# Design review: a nanobody against Gemella thioredoxin

The target was thioredoxin from Gemella, a small protein that reduces disulfide bonds through the cysteines of its WCGPC motif.

Target sequence: MREITDKEFFELSKTDSVKVFDFWAPWCGPCRMLAPVLEEVAGEFSNIEFYKVNVDENQEAAGEFGIMSIPTLLIMKNGEVLEEKTGYQPKEALVELLSKF

The starting binder was a 126-residue nanobody (VHH): QVQLQESGGGLVQAGGSLRLSCAASERTSSISNMGWFRQGPGKEREFAAAIILSDGFTYYADSVKGRFTISRDNDKNTVYLQMNSLKPDDTAVYYCAAIVITSVDSNGGLKFKTYWGQGTQVTVSS

Backbone model:
Amino acid sequence: MREITDKEFFELSKTDSVKVFDFWAPWCGPCRMLAPVLEEVAGEFSNIEFYKVNVDENQEAAGEFGIMSIPTLLIMKNGEVLEEKTGYQPKEALVELLSKF
Amino acid sequence: QVQLQESGGGLVQAGGSLRLSCAASERTSSISNMGWFRQGPGKEREFAAAIILSDGFTYYADSVKGRFTISRDNDKNTVYLQMNSLKPDDTAVYYCAAIVITSVDSNGGLKFKTYWGQGTQVTVSS
């Protein structure tokens, strides 16, 4: 999954396709548990783009969207948040969630 | 609820060493990882070092790599931070943190909470 900056996040989140943004940090054990699950899920949704935002290096997006815990997934389209999920989710739960889009 | 007990802070001259320790009250596998954050005068709290308890992977902030080493006691929920080659810029309150699994839902989803110690002051004189 491509790692992006705050600037890229603010530009990509405004586009017309469904995007998933994983707010994470390298020191976060639960974030490391979620990463391989997201890679598998990304392979099942060609219409959805997946990105990572390292909150230690990029603090503006997390602040703007009130991200107070990691991992947090933001699902966005056209500048609007469609869903927000905190914590770890297994593959089947994420596939079910993303199938709505 | 997890309680974290920090010790080992103090005053040291530049180039010196200190060893911090942090004991977690809970001995269960519910602790995902432990680590150290620090807050210098007039600065935001920043990450310093972490260890993943399941496999022993370690992570360090660039500012401390090669100087700090995080480790754990094999049989206890205790972590250590060995701080070598200390600089005045390392002056901070050092906080132990633990990320703990707080719930598991029927679909296998996990929720987490971060617990913080009270902090221990490290002062590095020039």

Residues are numbered sequentially along each chain, not by an antibody scheme. All structures were predicted and all binding changes computed from them, with nothing measured.

The site lay around the target's motif, taking in loop residues P26 to C28, helical residues G29, P30, R32 and M33, and a neighboring loop from G87 to P90. At the start, binder F37, F47, A50 and I99 surrounded target W27. CDR1 met the beginning of the helix, CDR2 reached target P26 and R32, and CDR3 ran alongside target T86 to Y88. Each mutation was made on the best design so far, called the template.

## 1. F112L

On a quick pass, F112L was predicted to hurt binding. In CDR3, binder F112 had rested against target P30, G87 and Y88. Leucine kept P30 and G87 but lost Y88, and a new contact between binder I99 and target C28 did not make up the difference. The aromatic ring probably spanned the gap between helix and loop better. The starting design remained the template.

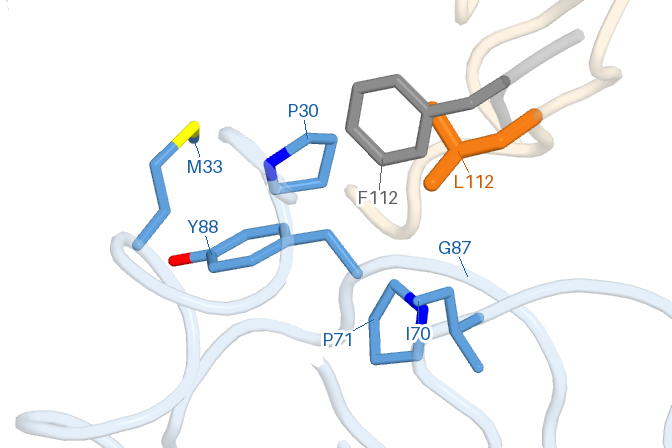
F112L, with the old side chain in gray, the new one in orange and target residues, including P30, G87 and Y88, in blue. In every panel, a dashed line is a polar contact in that particular model; a bond that most other predictions lack is treated as absent in the text.

## 2. F57E

The binder with F57E fell far short of the template in predicted binding. Binder F57, in CDR2, had only grazed target R32, and with glutamate there the nanobody could not be placed reliably. An acid might have been expected to pair with arginine, but the result suggested that the ring's broad surface mattered more. The mutation was dropped.

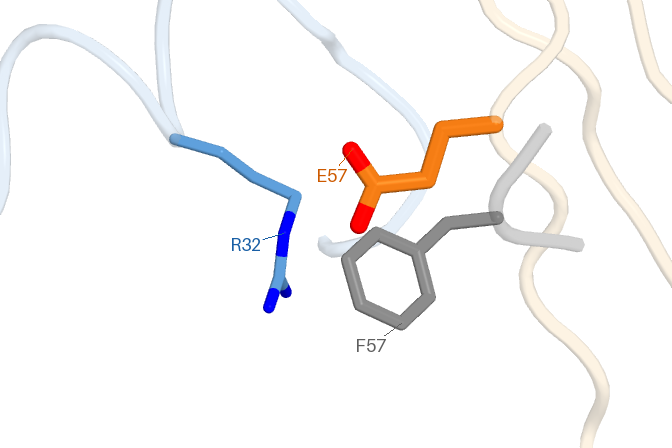
F57E beside target R32.

## 3. F57W

When F57W went into the binder, predicted affinity for the target rose. Where phenylalanine had brushed target R32, tryptophan lay against it, and the pose shifted. The larger, electron-rich indole is well suited to arginine's flat, positively charged end, which may explain the gain. This design became the template.

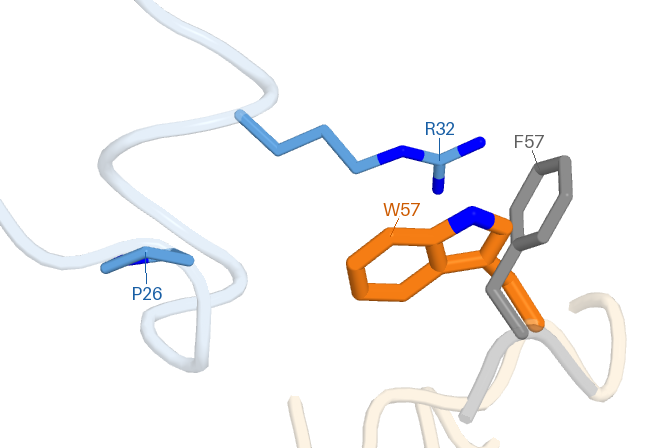
F57W with target P26 and R32.

## 4. K111Y

Under K111Y, computed affinity held about steady. Binder K111, in CDR3, had hydrogen-bonded to target T86, including its backbone, whereas tyrosine only skimmed T86 and Q89. Those bonds apparently added little, perhaps because water could replace them. The template kept its lysine.

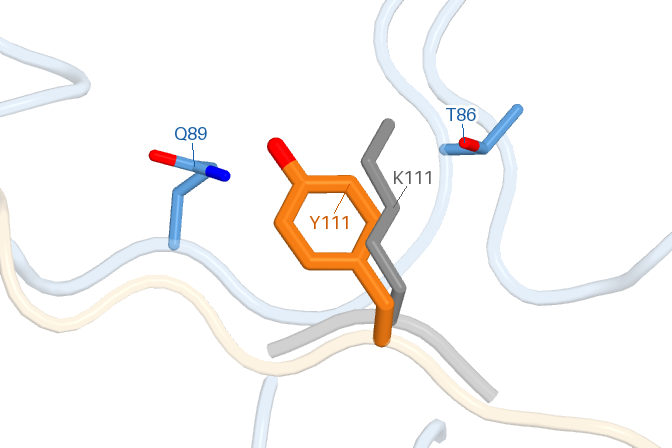
K111Y with target T86 and Q89.

## 5. N33F

With N33F in place, modelled binding was far weaker than for the template. Binder N33, in CDR1, had formed hydrogen bonds to the backbone of target W27 and G29. Phenylalanine, whose side chain cannot make such bonds, met target W27 and D56 in a different pose. The small amide probably held the nanobody in register with the motif, and it was retained.

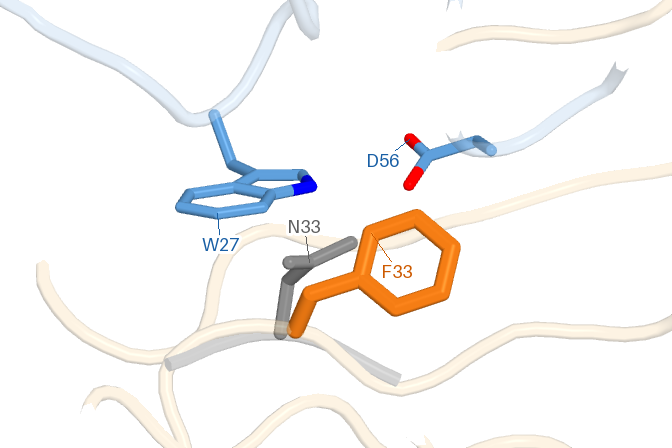
N33F with target W27 and D56, the old binder overlaid on the new pose.

## 6. G109Y

The prediction for G109Y was a severe loss of binding. Binder G109, in CDR3, had made glancing contact with target Y88, Q89 and P90, and the variant gave no dependable pose. There may have been no room for a ring so near the target loop, or CDR3 may have needed glycine's backbone freedom. Glycine stayed.

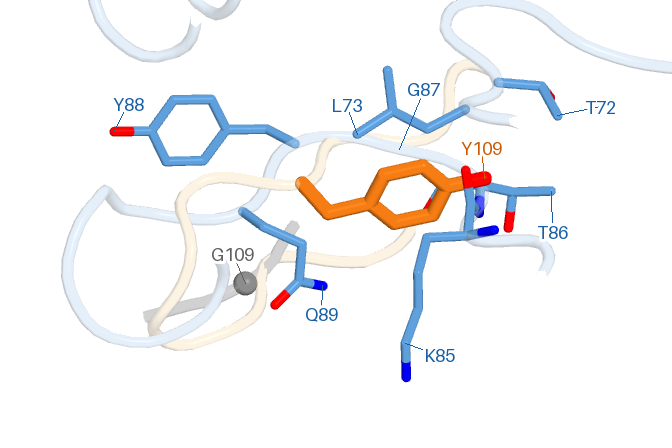
G109Y laid onto the earlier design's pose, with target residues including K85 through Q89.

## 7. G108F

The binder with G108F was predicted to underperform the template. Binder G108, also in CDR3, had sat at the fringe of target Y88 and P90. Phenylalanine instead leaned on target P30 in another binding arrangement. That nonpolar contact apparently did not repay the loss of the earlier fit, and the mutation was set aside.

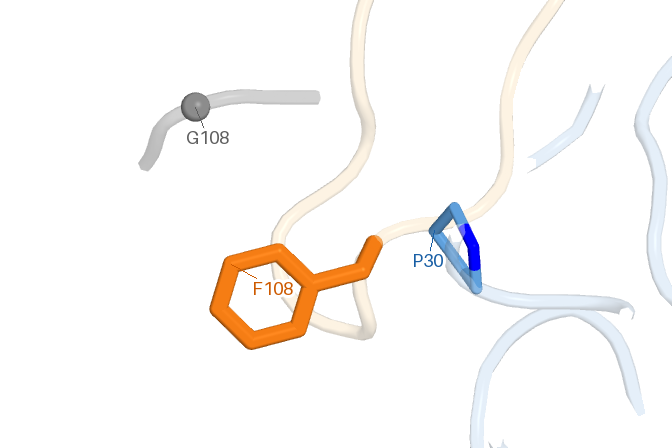
G108F with target P30, the old binder overlaid on the new pose.

## 8. D55K

When D55K was introduced, computed affinity fell sharply. In the template, binder D55 in CDR2 formed a salt bridge with target R32. Lysine found no lasting target contact, and the nanobody sat differently. Reversing the charge likely turned attraction to the arginine into repulsion, and the template kept D55.

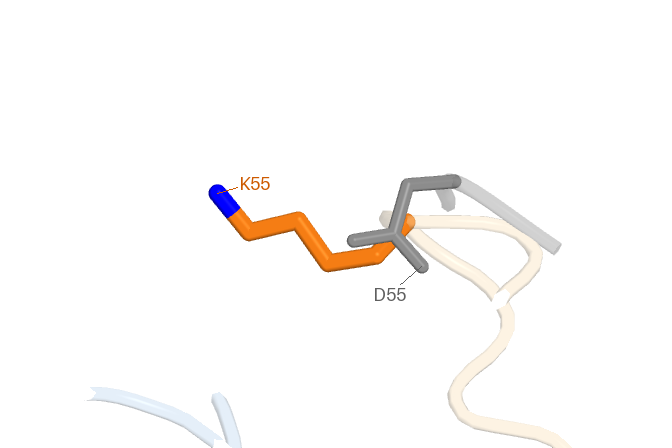
D55K, with the old binder overlaid on the new pose and no target residue near enough to be drawn.

## 9. S32Y

Under S32Y, predicted affinity went down steeply. Binder S32, in CDR1, had sat against target P30. Tyrosine contacted target W27 and hydrogen-bonded to its backbone, but did so in a different pose. The ring was probably too large for the original space beside the helix. The template was unchanged.

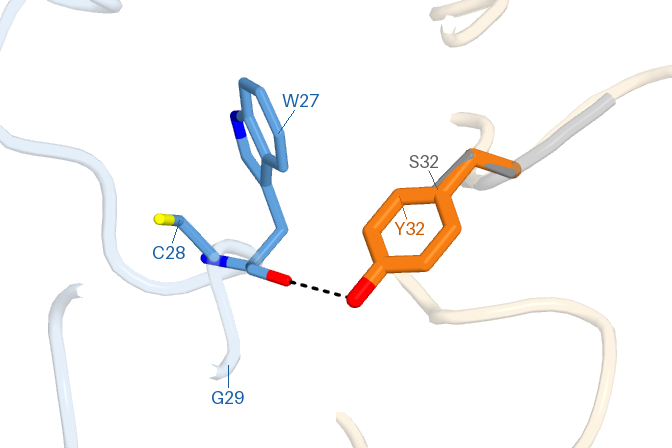
S32Y with target W27, C28 and G29, the old binder overlaid on the new pose.

## 10. G108E

With G108E in place, binding was predicted to be much weaker than for the template. The CDR3 glycine had lightly touched target Y88 and P90, while the glutamate variant had no trustworthy placement and was discarded. Since both an aromatic and an acidic residue lost ground here, glycine's small size or flexibility was the likely requirement.

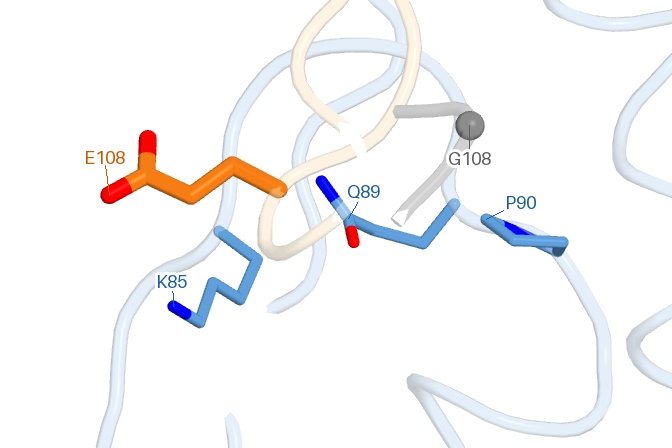
G108E laid onto the earlier design's pose, with target K85, Q89 and P90.

## 11. S32V

In the prediction, S32V seemed to help binding. Valine preserved the CDR1 serine's contact with target P30 and added one with G29. A compact nonpolar side chain plausibly covered this glycine-proline surface more fully, without the bulk of tyrosine. The F57W/S32V design became the template.

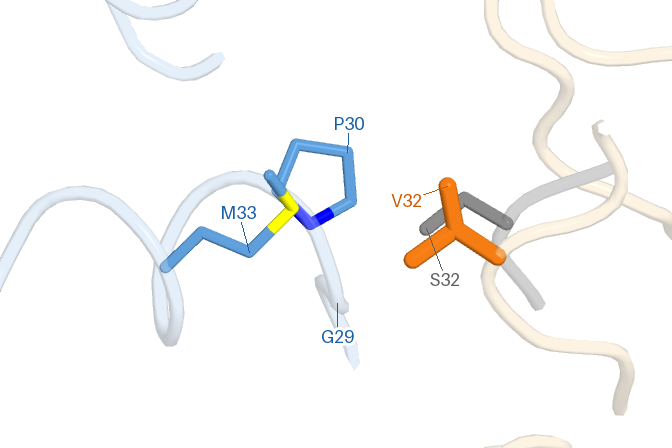
S32V with target G29, P30 and M33.

## 12. F112L

The binder with F112L, now made on F57W/S32V, trailed the template by a wide margin in modelled binding. The pose shifted, and the CDR3 residue left target P30, G87 and Y88 for W27 and I70, with a main-chain hydrogen bond to M68. Binder V32 also lost target G29. The penalty was larger than in design 1, possibly because the valine's fit depended on the pose that F112 supported. Phenylalanine was kept.

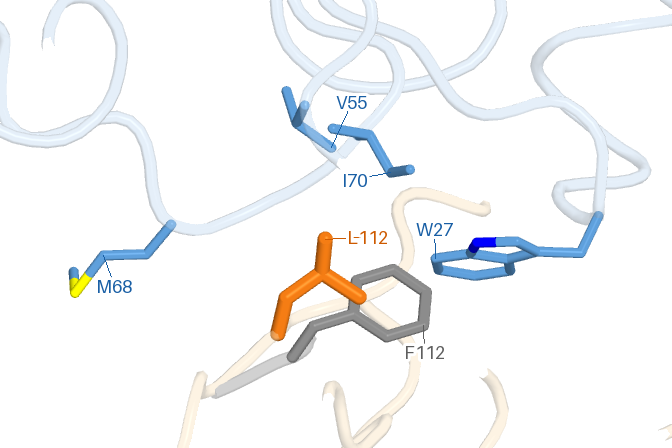
F112L with target W27, M68 and I70, the old binder overlaid on the new pose.

## 13. D105L

When D105L was put into the binder, expected affinity fell. Binder D105, in CDR3, had been in marginal contact with target Q89, and leucine was just as marginal at target S69 in a changed pose. Such faint contacts did not explain the loss. The mutation was not carried forward.

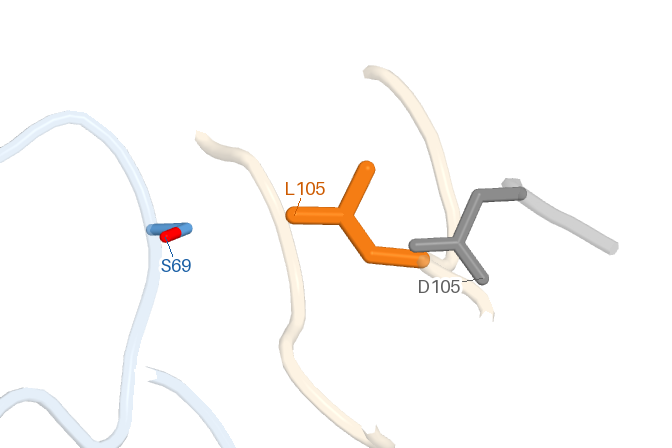
D105L with target S69, the old binder overlaid on the new pose.

## 14. W57Q

Under W57Q, modelled affinity dropped a long way. The CDR2 tryptophan had lain against target R32, and glutamine left the complex without a reliable pose. Together with F57E, this suggested that the position needed an aromatic face, which neither a neutral nor an acidic polar side chain could supply. W57 remained in the template.

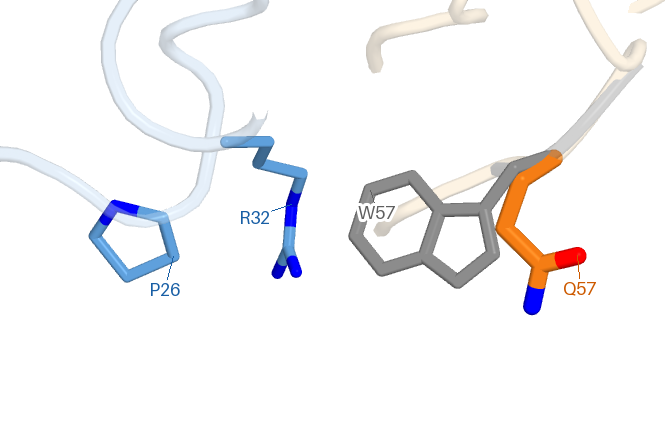
W57Q laid onto the earlier design's pose, with target P26 and R32.

## 15. L110I

With L110I in place, computed binding was weaker than for the template. Binder L110, in CDR3, had nestled against target Y88 and shared a backbone hydrogen bond with it. In a different pose, isoleucine touched target W27, C28 and P30 and bonded to the backbone of I70. The two side chains are the same size, so branching nearer the main chain may have disturbed the pairing with Y88. Leucine was retained.

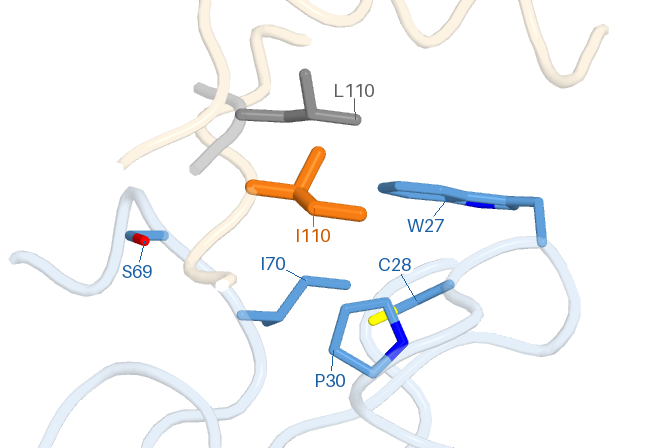
L110I with target W27, C28, P30 and I70, the old binder overlaid on the new pose.

## 16. Y59K

Y59K came out roughly neutral for predicted binding. Binder Y59, in CDR2, had contacted target P26 and W27, while lysine reached only P26. Its aliphatic stem may have stood in for the ring there, with other binder residues still covering W27. The template kept tyrosine.

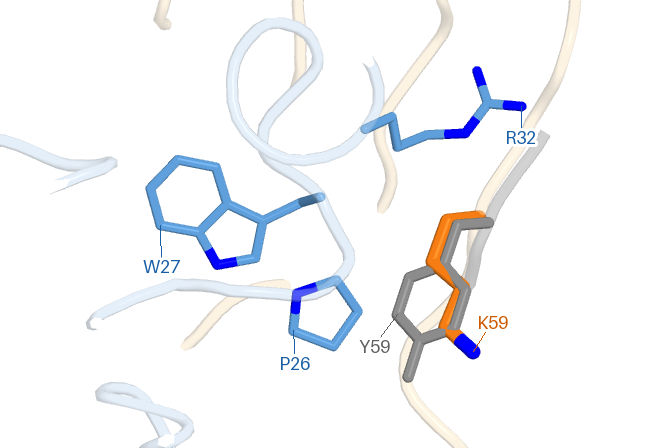
Y59K with target P26, W27 and R32.

## 17. F112H

The binder with F112H was predicted to bind far less well than the template. The pose shifted, and this CDR3 position exchanged target P30, G87 and Y88 for contact with W27 and I70 and hydrogen bonds to the M68 backbone. Histidine is aromatic but smaller and more polar than phenylalanine. Read alongside F112L, the result implied that neither a ring nor hydrophobicity alone was enough. The mutation was dropped.

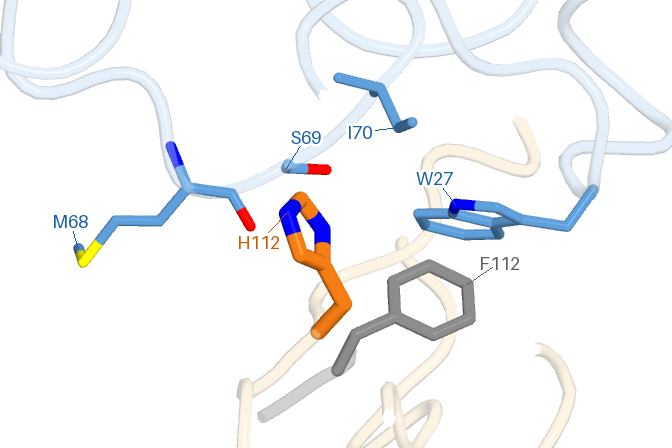
F112H with target W27, M68 and I70, the old binder overlaid on the new pose.

## The best design

The best design was S32V/F57W, from design 11. Its predicted binding was far better than that of the starting nanobody, and its interface was modelled with confidence.

Final sequence: QVQLQESGGGLVQAGGSLRLSCAASERTSSIVNMGWFRQGPGKEREFAAAIILSDGWTYYADSVKGRFTISRDNDKNTVYLQMNSLKPDDTAVYYCAAIVITSVDSNGGLKFKTYWGQGTQVTVSS

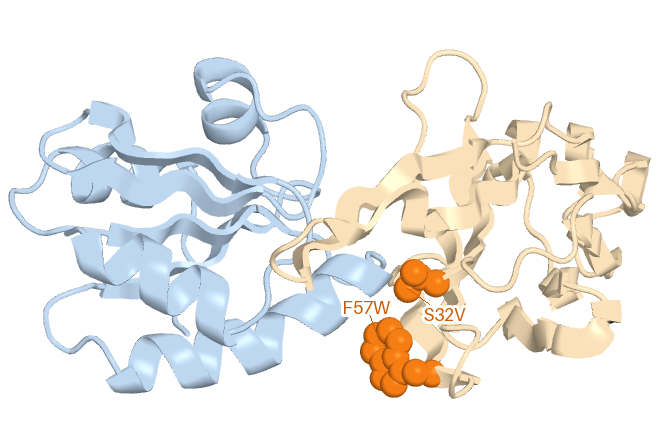
The whole final complex, with the target in pale blue, the binder in pale orange and the side chains changed by S32V/F57W as orange spheres.

## What this target wants from a binder

The predictions favored a nonpolar pocket for target W27, built from binder F37, F47, A50 and I99, although those positions were never varied. At the start of the target helix, they favored a compact hydrophobic side chain at binder position 32, against G29 and P30, and asparagine at 33 to bond with the target backbone. Target R32 was best served by a large aromatic at binder position 57 and an acid at 55.

Along the target's Y88 loop, the preferred CDR3 had glycines at 108 and 109, leucine at 110 with its backbone paired to Y88, and phenylalanine at 112 bridging to P30. Aspartate was preferred to leucine at 105 for unclear reasons. Binder positions 59 and 111 each tolerated the one substitution tried.

The predictions argued against bulky rings at binder positions 32, 33, 108 and 109, an acid at 108, a positive charge at 55, polar replacements for the ring at 57, and even conservative changes at 110 and 112. New contacts gained by moving CDR3 away from target Y88 consistently came with weaker predicted binding.